# Nanobody loops against a DjlA domain protein

The target was the co-chaperone DjlA N-terminal domain-containing protein from Rhodothermales.

Target sequence: MIERDFLLRQVHQLAQVLAAVIGRRGEGDHVEAEEALAEGLQSTLGVRLDRLRAMSRPEVTALVSEDGAVSAEKAVALADVLSEDAEAEGRVRARWLYEAALAVGGPVPFDVQARLDALPEG

Starting nanobody, numbered sequentially along its chain: DVQLVESGGGLVQAGGSLRVSCAASGRTFLIYGTGWFRQAPGKEREFVAAISSPDDGTYYADSVKGRFTISRDSAKNTVYLQMNSLKPEDTAVYYCAAAFVSVPEFYRDPDAYNYWGQGTQVTVSS

Here is the predicted structure of the unmutated complex.
């Protein structure tokens, strides 16, 4: 079984969800952007958007963990998607995921703090 | 949205050099990788080079290694491709592209890129 290949596929899929959400929002299609967000998360992670918006920090951290250890790649990918949520609850989870990626202390993009700082206040 | 604009293409003699640029605007903080691809007449688009943010890791197609150098000026949100020792085979439209995926293993795959520029023509005469 190739666990890293599965992880990388999920990371790629999350990047595609992000592009879809940004595209719909750029066209002013906010309902379609939320639909793209919800469908993308369901398709990639099997999680409803309204459930994800309600998760505790440990629950959301578990979504991006492998054997109890946070995958920085997946955490950043999911945080990027949730940073585009129109609802503050999604953006709170994005903050938590960026923080989790930073806390790993390993190979994480150096600009994650800049991404945290760019989040709109809810 | 992210918008990418290439510049610097032109006509050059074999053995010569050109530098092409890719300026990014919009939500540039979401870009993990910037890649250059090229498409020659009658051929499929092929990977040339990529650079990752923020570590400035660089990746090259074998056909350009040692001749081309990719670099990034983050203050200007611009990626450069310095092309030296140009050959007629390098003639193509050069496209820059931006990837939201944070995993460099995908940067050779055009499907990993979410935004594309319109391209700049590079012509190398013999």
């Amino acid at each position: 079984m190739i666990e890293r290949d599965f992880l990388l596929r999920q990371v790629h899929q999350l990047a595609q969800v992000l592009a879809a959400v940004i595209g719909r929002r750029g066209e002013g299609d906010h309902v379609e952007a939320e639909e793209a967000l919800a469908e993308g998360l369901q398709s990639t992670l099997g999680v409803r958007l309204d459930r994800l918006r309600a998760m505790s920090r440990p629950e959301v951290t578990a979504l991006v963990s492998e054997d109890g250890a946070v995958s920085a790649e997946k955490a950043v990918a999911l945080a990027d998607v949730l940073s585009e949520d129109a609802e503050a609850e999604g953006r709170v989870r994005a903050r938590w995921l960026y923080e989790a990626a930073l806390a790993v202390g390993g190979p994480v993009p150096f600009d994650v703090q800049a991404r945290l700082d760019a989040l709109p206040e809810g | 949205d992210v918008q990418l604009v290439e510049s610097g293409g032109g006509l050059v003699q074999a053995g010569g050099s050109l530098r092409v640029s890719c300026a990014a605007s919009g939500r540039t903080f979401l870009i993990y990788g910037t890649g250059w691809f090229r498409q020659a007449p009658g051929k499929e688009r092929e990977f040339v080079a990529a650079i990752s943010s923020p570590d400035d890791g660089t990746y090259y197609a074998d056909s350009v290694k040692g001749r081309f150098t990719i670099s990034r000026d983050s203050a200007k949100n611009t990626v450069y491709l310095q092309m030296n020792s140009l050959k007629p085979e390098d003639t193509a439209v050069y496209y820059c592209a931006a990837a939201f995926v944070s995993v460099p293993e995908f940067y050779r795959d055009p499907d990993a890129y979410n935004y594309w520029g319109q391209g700049t023509q590079v012509t190398v005469s013999s």

All structures and outcomes here were predicted by computer, and none was tested experimentally.

## Polar contacts and the flanking loops

The first step, N114D, changed a CDR3 asparagine that hydrogen-bonded to the target's Gln16 and rested against Ala19. The calculation strongly disfavored it, and the variant could not be placed reliably on the target. Aspartate has nearly the shape of asparagine, so the likely trouble was its negative charge or its inability to donate a hydrogen bond.

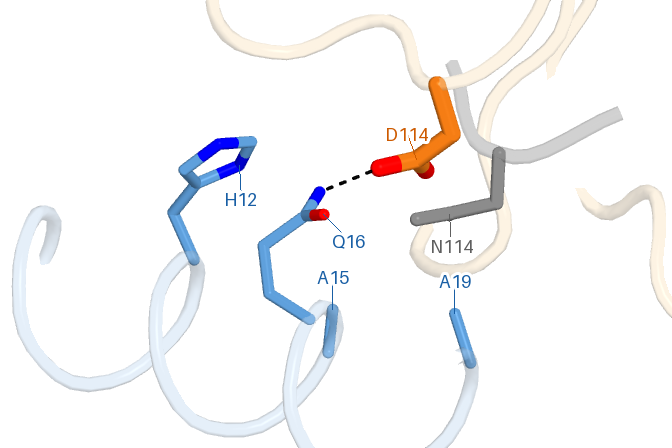
N114D beside the target's His12, Ala15, Gln16 and Ala19, with the old side chain in gray, the new one in orange and target residues in blue. In every panel, a dashed line is a polar contact in that particular model; the text counts only contacts that most of the models share.

G33A added a methyl group in CDR1, where Gly33 had no lasting contact with the target. The computed result was essentially unchanged, and the starting sequence remained the working design. Ala33 also stayed clear of the target, although the binder's Leu30 gained a backbone hydrogen bond to the target's Arg115, and its Glu105 met the target's Leu8. Those additions brought no evident advantage.

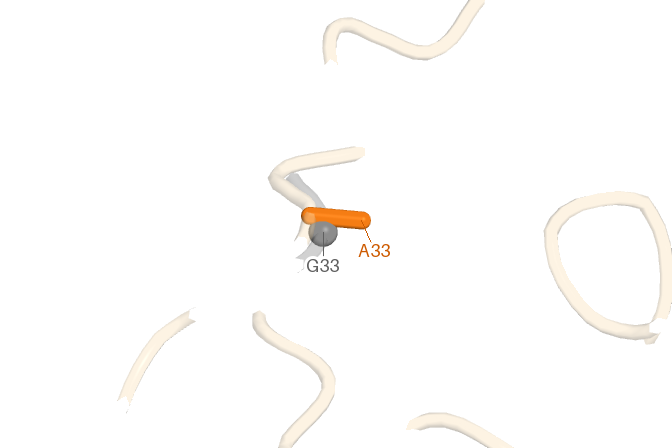
The G33A site, with no target residue near enough to draw.

Next, R27V replaced the CDR1 arginine that formed a salt bridge with the target's Glu84. This was computed to be highly unfavorable, with no dependable arrangement of the complex. Valine is short and uncharged, so the loss of the ion pair was the probable cause.

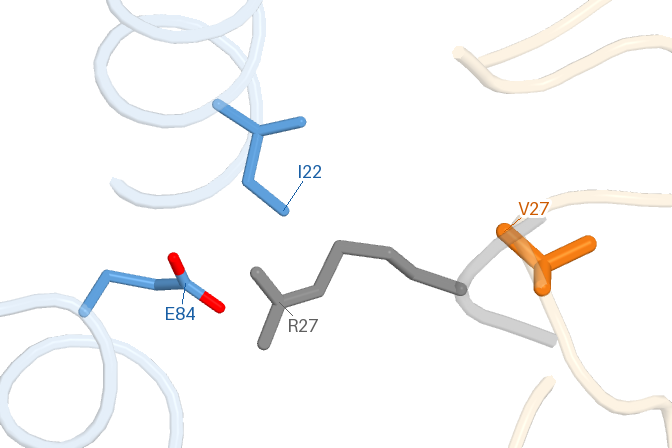
R27V laid onto the earlier design's pose, near the target's Ile22 and Glu84.

P54G/E105L altered two loops together. Pro54 in CDR2 had leaned on the target's Pro109 and Phe110, while Glu105 in CDR3 had paired with the target's Arg4. The combination was heavily disfavored and left the binding mode uncertain. Glycine may have loosened CDR2, and leucine could not preserve the salt bridge, but their separate effects were unknown.

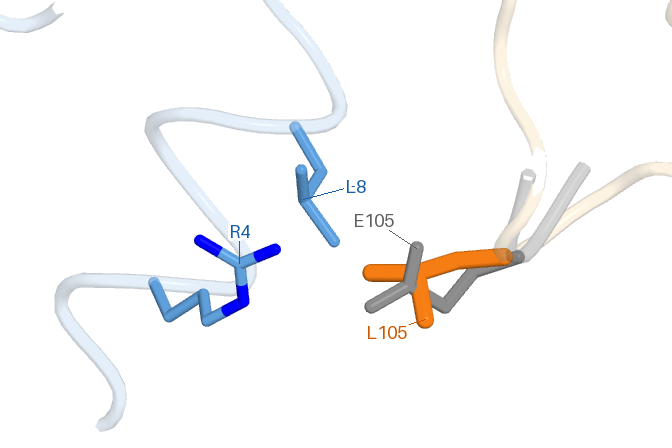
E105L superimposed on the earlier design's pose, with the target's Arg4 and Leu8.

F29S exchanged a CDR1 aromatic ring for a small hydroxyl side chain. Phe29 had engaged the target through a backbone hydrogen bond to Arg115. The calculation favored the replacement, which entered the working design. Ser29 only grazed the target's Pro109, Phe110 and Asp111, while the binder's Tyr32 stopped packing against Arg115 and its Pro54 drew away from Phe110. These contacts did not explain the gain, though a small polar residue may have been easier to accommodate than the ring.

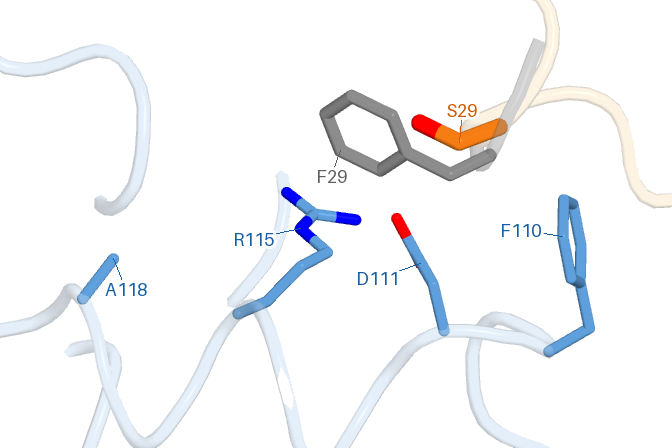
F29S alongside the target's Phe110, Asp111, Arg115 and Ala118.

## The surface around the target's Leu18 and Asp80

In the working design, Phe100 of CDR3 lay across the target's Ala15, Leu18, Ala19 and Ile22, a hydrophobic stretch of helix. F100D put a carboxylate there and was computed to be very unfavorable. No credible complex emerged. Aspartate would cover little of this patch, and burying its charge would mean shedding water with no compensating partner.

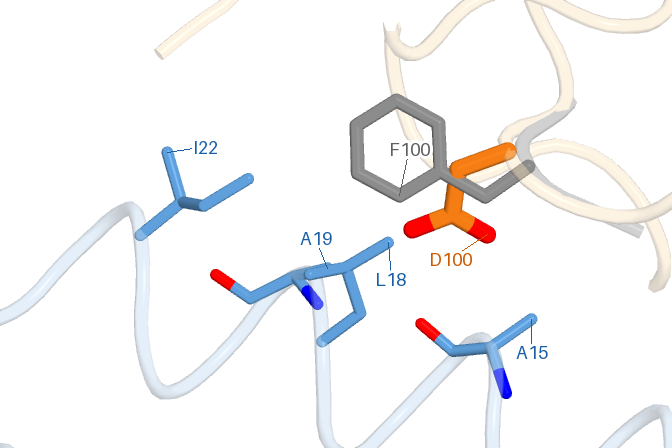
F100D laid onto the earlier design's pose, facing the target's Ala15, Leu18, Ala19 and Ile22.

F100W offered the same patch a larger aromatic side chain in place of phenylalanine. It too was strongly disfavored by the calculation, and the nanobody's position became uncertain. Aromatic character alone was evidently insufficient. Taken with the aspartate result, this suggested a site sensitive to shape as well as polarity, where tryptophan's double ring may not have fitted.

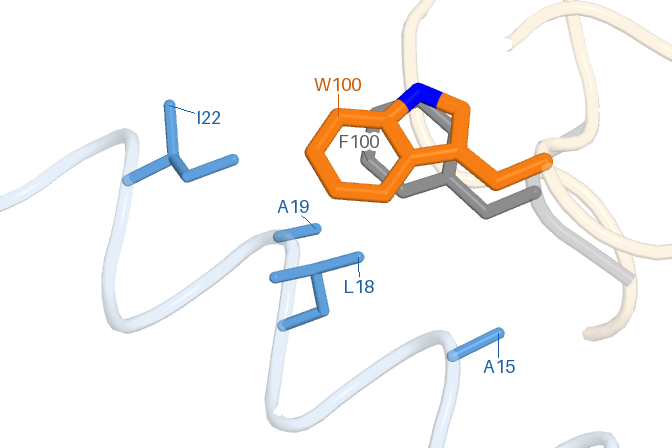
F100W with the target's Ala15, Leu18, Ala19 and Ile22.

Back in CDR1, L30E replaced a leucine that touched the target's Leu18 and Asp80. The computed outcome was sharply unfavorable, without a trustworthy placement. Glutamate would have brought a charge against Leu18 and a second carboxylate near Asp80, plausibly combining poorer hydrophobic contact with repulsion.

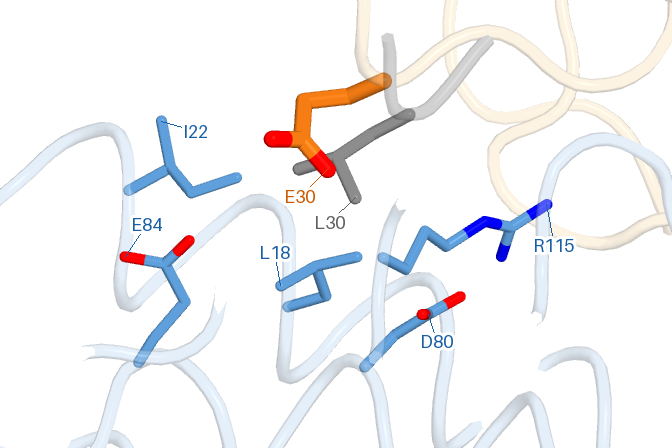
L30E among the target's Leu18, Ile22, Asp80, Glu84 and Arg115.

S29I/Y32E changed two CDR1 residues. Ser29 had only brushed the target, whereas Tyr32 nestled against the target's Val76 and Pro109 and hydrogen-bonded to Asp80. The calculation disfavored the pair by a wide margin and did not settle on a complex. Glu32 facing Asp80 was a reasonable suspect, but renewed bulk at position 29 could also have contributed.

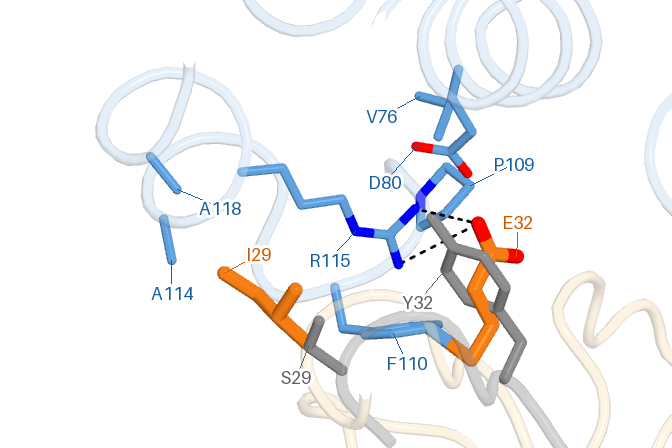
S29I/Y32E near the target's Val76, Asp80, Pro109, Phe110 and Arg115.

## Contacts with the target's loop and the His12 helix

P54F/A112P involved two binder residues then at the margins: Pro54 skimmed the target's Pro107 and Val108, and Ala112 lightly touched its His12 and Gln16. The pair was neither favored nor disfavored to any clear degree, so the working design stayed as it was. Phe54 made fuller contact with Pro107 and Val108, while Pro112 remained marginal. Either these peripheral changes mattered little or their effects cancelled.

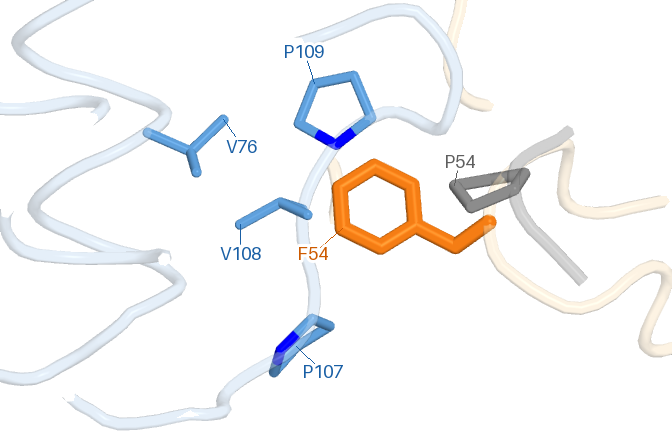
P54F next to the target's Val76, Pro107, Val108 and Pro109.

F100T/D111L replaced both the phenylalanine on the hydrophobic patch and the binder's own Asp111, which made a backbone hydrogen bond with the target's His12. This step was computed to be very unfavorable and yielded no reliable binding mode. Threonine's small, partly polar side chain probably covered the patch poorly, in keeping with the earlier sensitivity of position 100. The contribution of Leu111 could not be separated out.

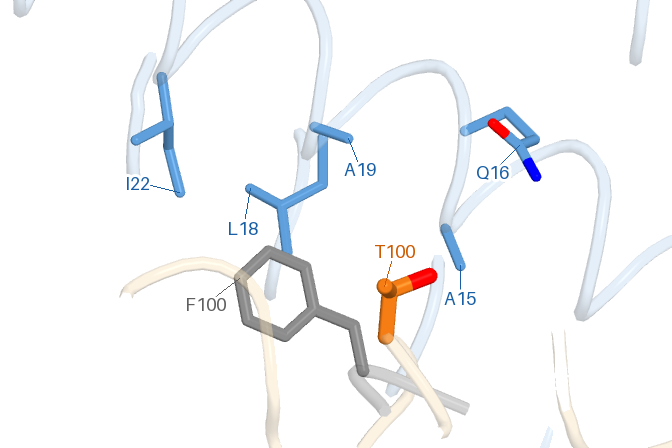
F100T opposite the target's Ala15, Gln16, Leu18, Ala19 and Ile22.

Y32I changed the binder's Tyr32 alone, removing the ring that met the target's Val76 and Pro109 and the hydroxyl that could bond to Asp80. The calculation came out heavily against it, leaving the complex poorly defined. Isoleucine is hydrophobic, but it is shorter and its side chain cannot donate a hydrogen bond. The position therefore seemed to need enough reach and a polar tip to engage Asp80.

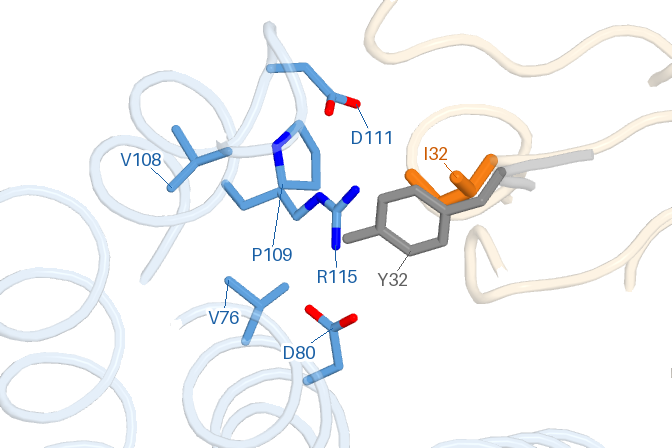
Y32I with the target's Val76, Asp80, Pro109, Asp111 and Arg115.

N114H returned to the binder asparagine that bonded to the target's Gln16 and touched Ala19. It was disfavored, though less severely than aspartate had been. His114 lay against Ala15, Gln16 and Ala19 without the hydrogen bond. A rigid ring may have suited this spot less well than an amide, despite touching more of the helix.

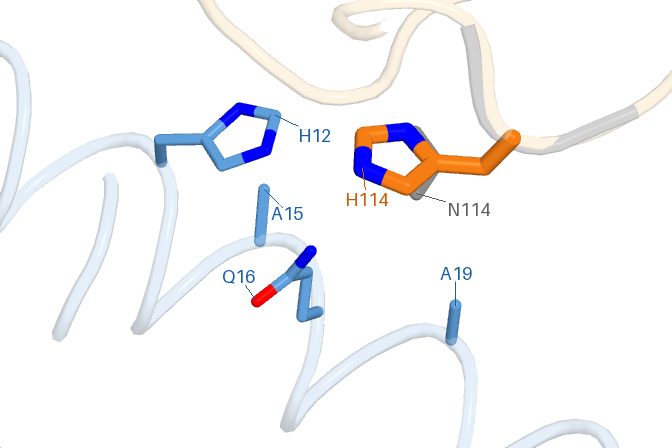
N114H beside the target's His12, Ala15, Gln16 and Ala19.

## CDR1 and the target's acidic residues

Y32R/N114Q replaced the tyrosine bonded to the target's Asp80 and the asparagine bonded to its Gln16. The pair was computed to be favorable, and both replacements were carried forward. Arg32 formed salt bridges with the target's Asp80 and Asp111 and kept contact with Pro109, although it came close to the like-charged Arg115. Gln114 rested on Ala15, Gln16 and Ala19. Elsewhere, the binder's Pro54 settled against the target's Pro109, and its Val101 against Val11.

A long, positive hydrogen-bond donor at position 32 made chemical sense, since neither glutamate nor isoleucine could have served Asp80 in that way. Gln114 retained a neutral amide but lacked the old hydrogen bond, so that bond was apparently dispensable here. Neither replacement was tried alone, and the gain could only be assigned to the pair.

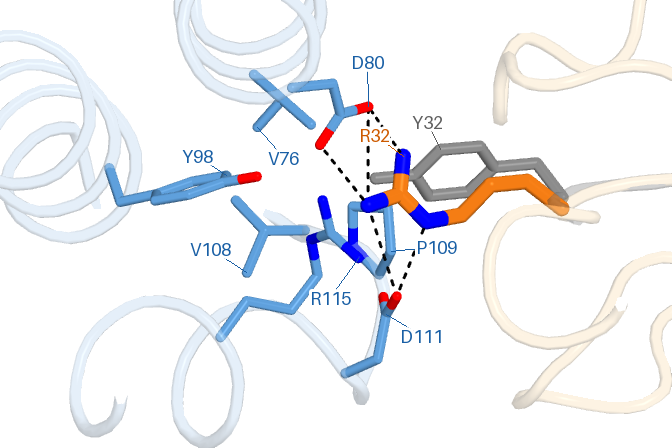
Y32R amid the target's Val76, Asp80, Pro109, Asp111 and Arg115.

L30Y enlarged the binder's Leu30, which by then was touching the target's Ile22. This replacement was favored by the calculation and joined the working design. Tyr30 extended across Leu18, Ile22, Asp80, Glu84 and Arg115 and hydrogen-bonded to Glu84, while the binder's Ser29 gained a hydrogen bond to Arg115. Tyrosine seemed well matched to this mixed surface: its ring could cover the hydrophobic part, and its neutral hydroxyl could approach acidic residues that would have repelled glutamate.

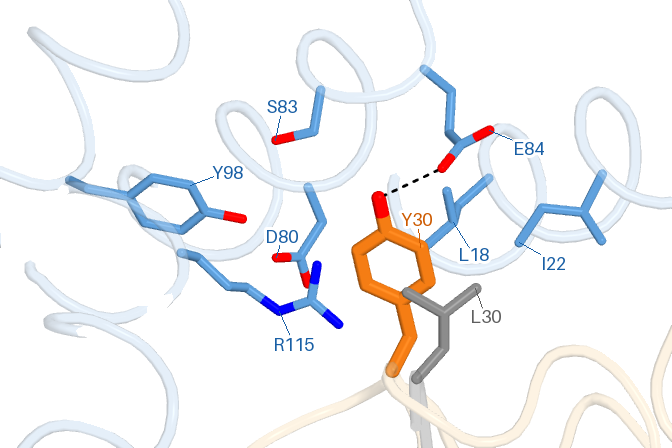
L30Y with the target's Leu18, Ile22, Asp80, Glu84 and Arg115.

G33A was then tried in the remodelled CDR1, where Gly33 still had no persistent target contact. This time it was computed to be favorable and was kept. Ala33 did not engage the target either, but the binder's framework Asp1 gained contact with the target's Gly23, and its Val103 lost contact with Leu8. These shifts offered no clear explanation. Alanine may have restrained the backbone next to Arg32, and the contrast with the earlier neutral result suggested that its effect depended on the surrounding sequence.

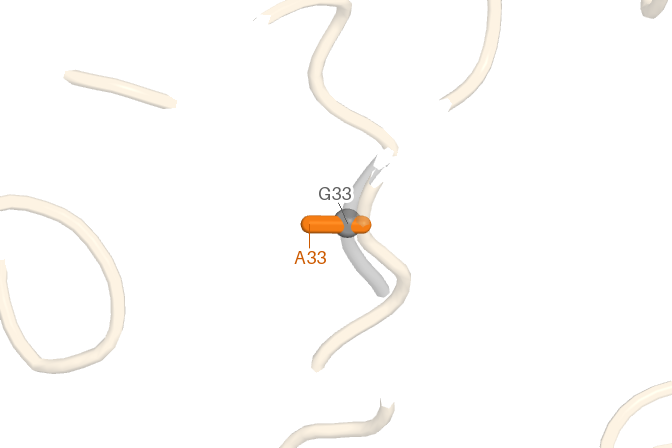
The binder's position 33 in G33A, with no target residue within drawing range.

## The interface as a whole

The best design carried F29S/L30Y/Y32R/G33A/N114Q. The calculation strongly favored it over the starting nanobody and predicted its interface with confidence.

Its sequence was: DVQLVESGGGLVQAGGSLRVSCAASGRTSYIRATGWFRQAPGKEREFVAAISSPDDGTYYADSVKGRFTISRDSAKNTVYLQMNSLKPEDTAVYYCAAAFVSVPEFYRDPDAYQYWGQGTQVTVSS

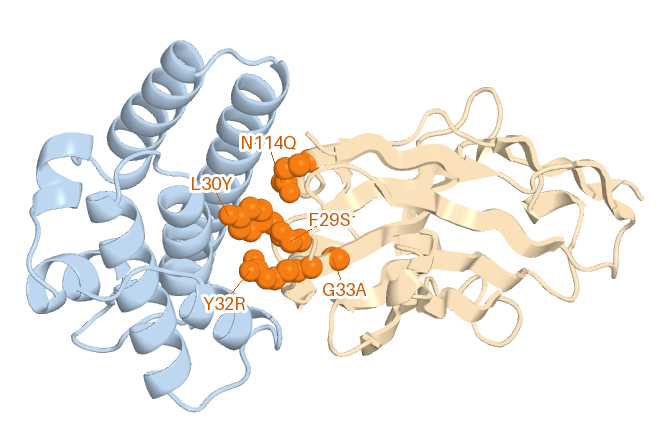
The whole final complex, with the target in pale blue, the binder in pale orange and side chains that differ from the start as orange spheres.

The predictions favored a CDR1 that complemented the target's acidic residues. That meant arginine at position 27 for Glu84, tyrosine at 30 to span the hydrophobic and charged surfaces, and, in the company of Gln114, arginine at 32 for the target's Asp80 and Asp111. Small residues suited the neighboring positions, with serine at 29 and, once the loop had changed, alanine at 33.

In CDR3, the predictions favored phenylalanine at 100 against the target's Ala15, Leu18 and Ala19, and a neutral amide at 114. The binder's Glu105 paired with the target's Arg4, its Phe106 covered Leu8 and His12, and its Asp111 made a backbone hydrogen bond with His12, although none of these was tested individually. Pro54 of CDR2 rested on the target's Pro109 and Phe110, but appeared more open to replacement.

The predictions argued against negative charge at binder positions 30, 100 and 114, and probably at 32. They also disfavored short hydrophobic side chains at 27 and 32, where long polar ones reached the target's carboxylates, and bulkier rings in the form of histidine at 114 or tryptophan at 100.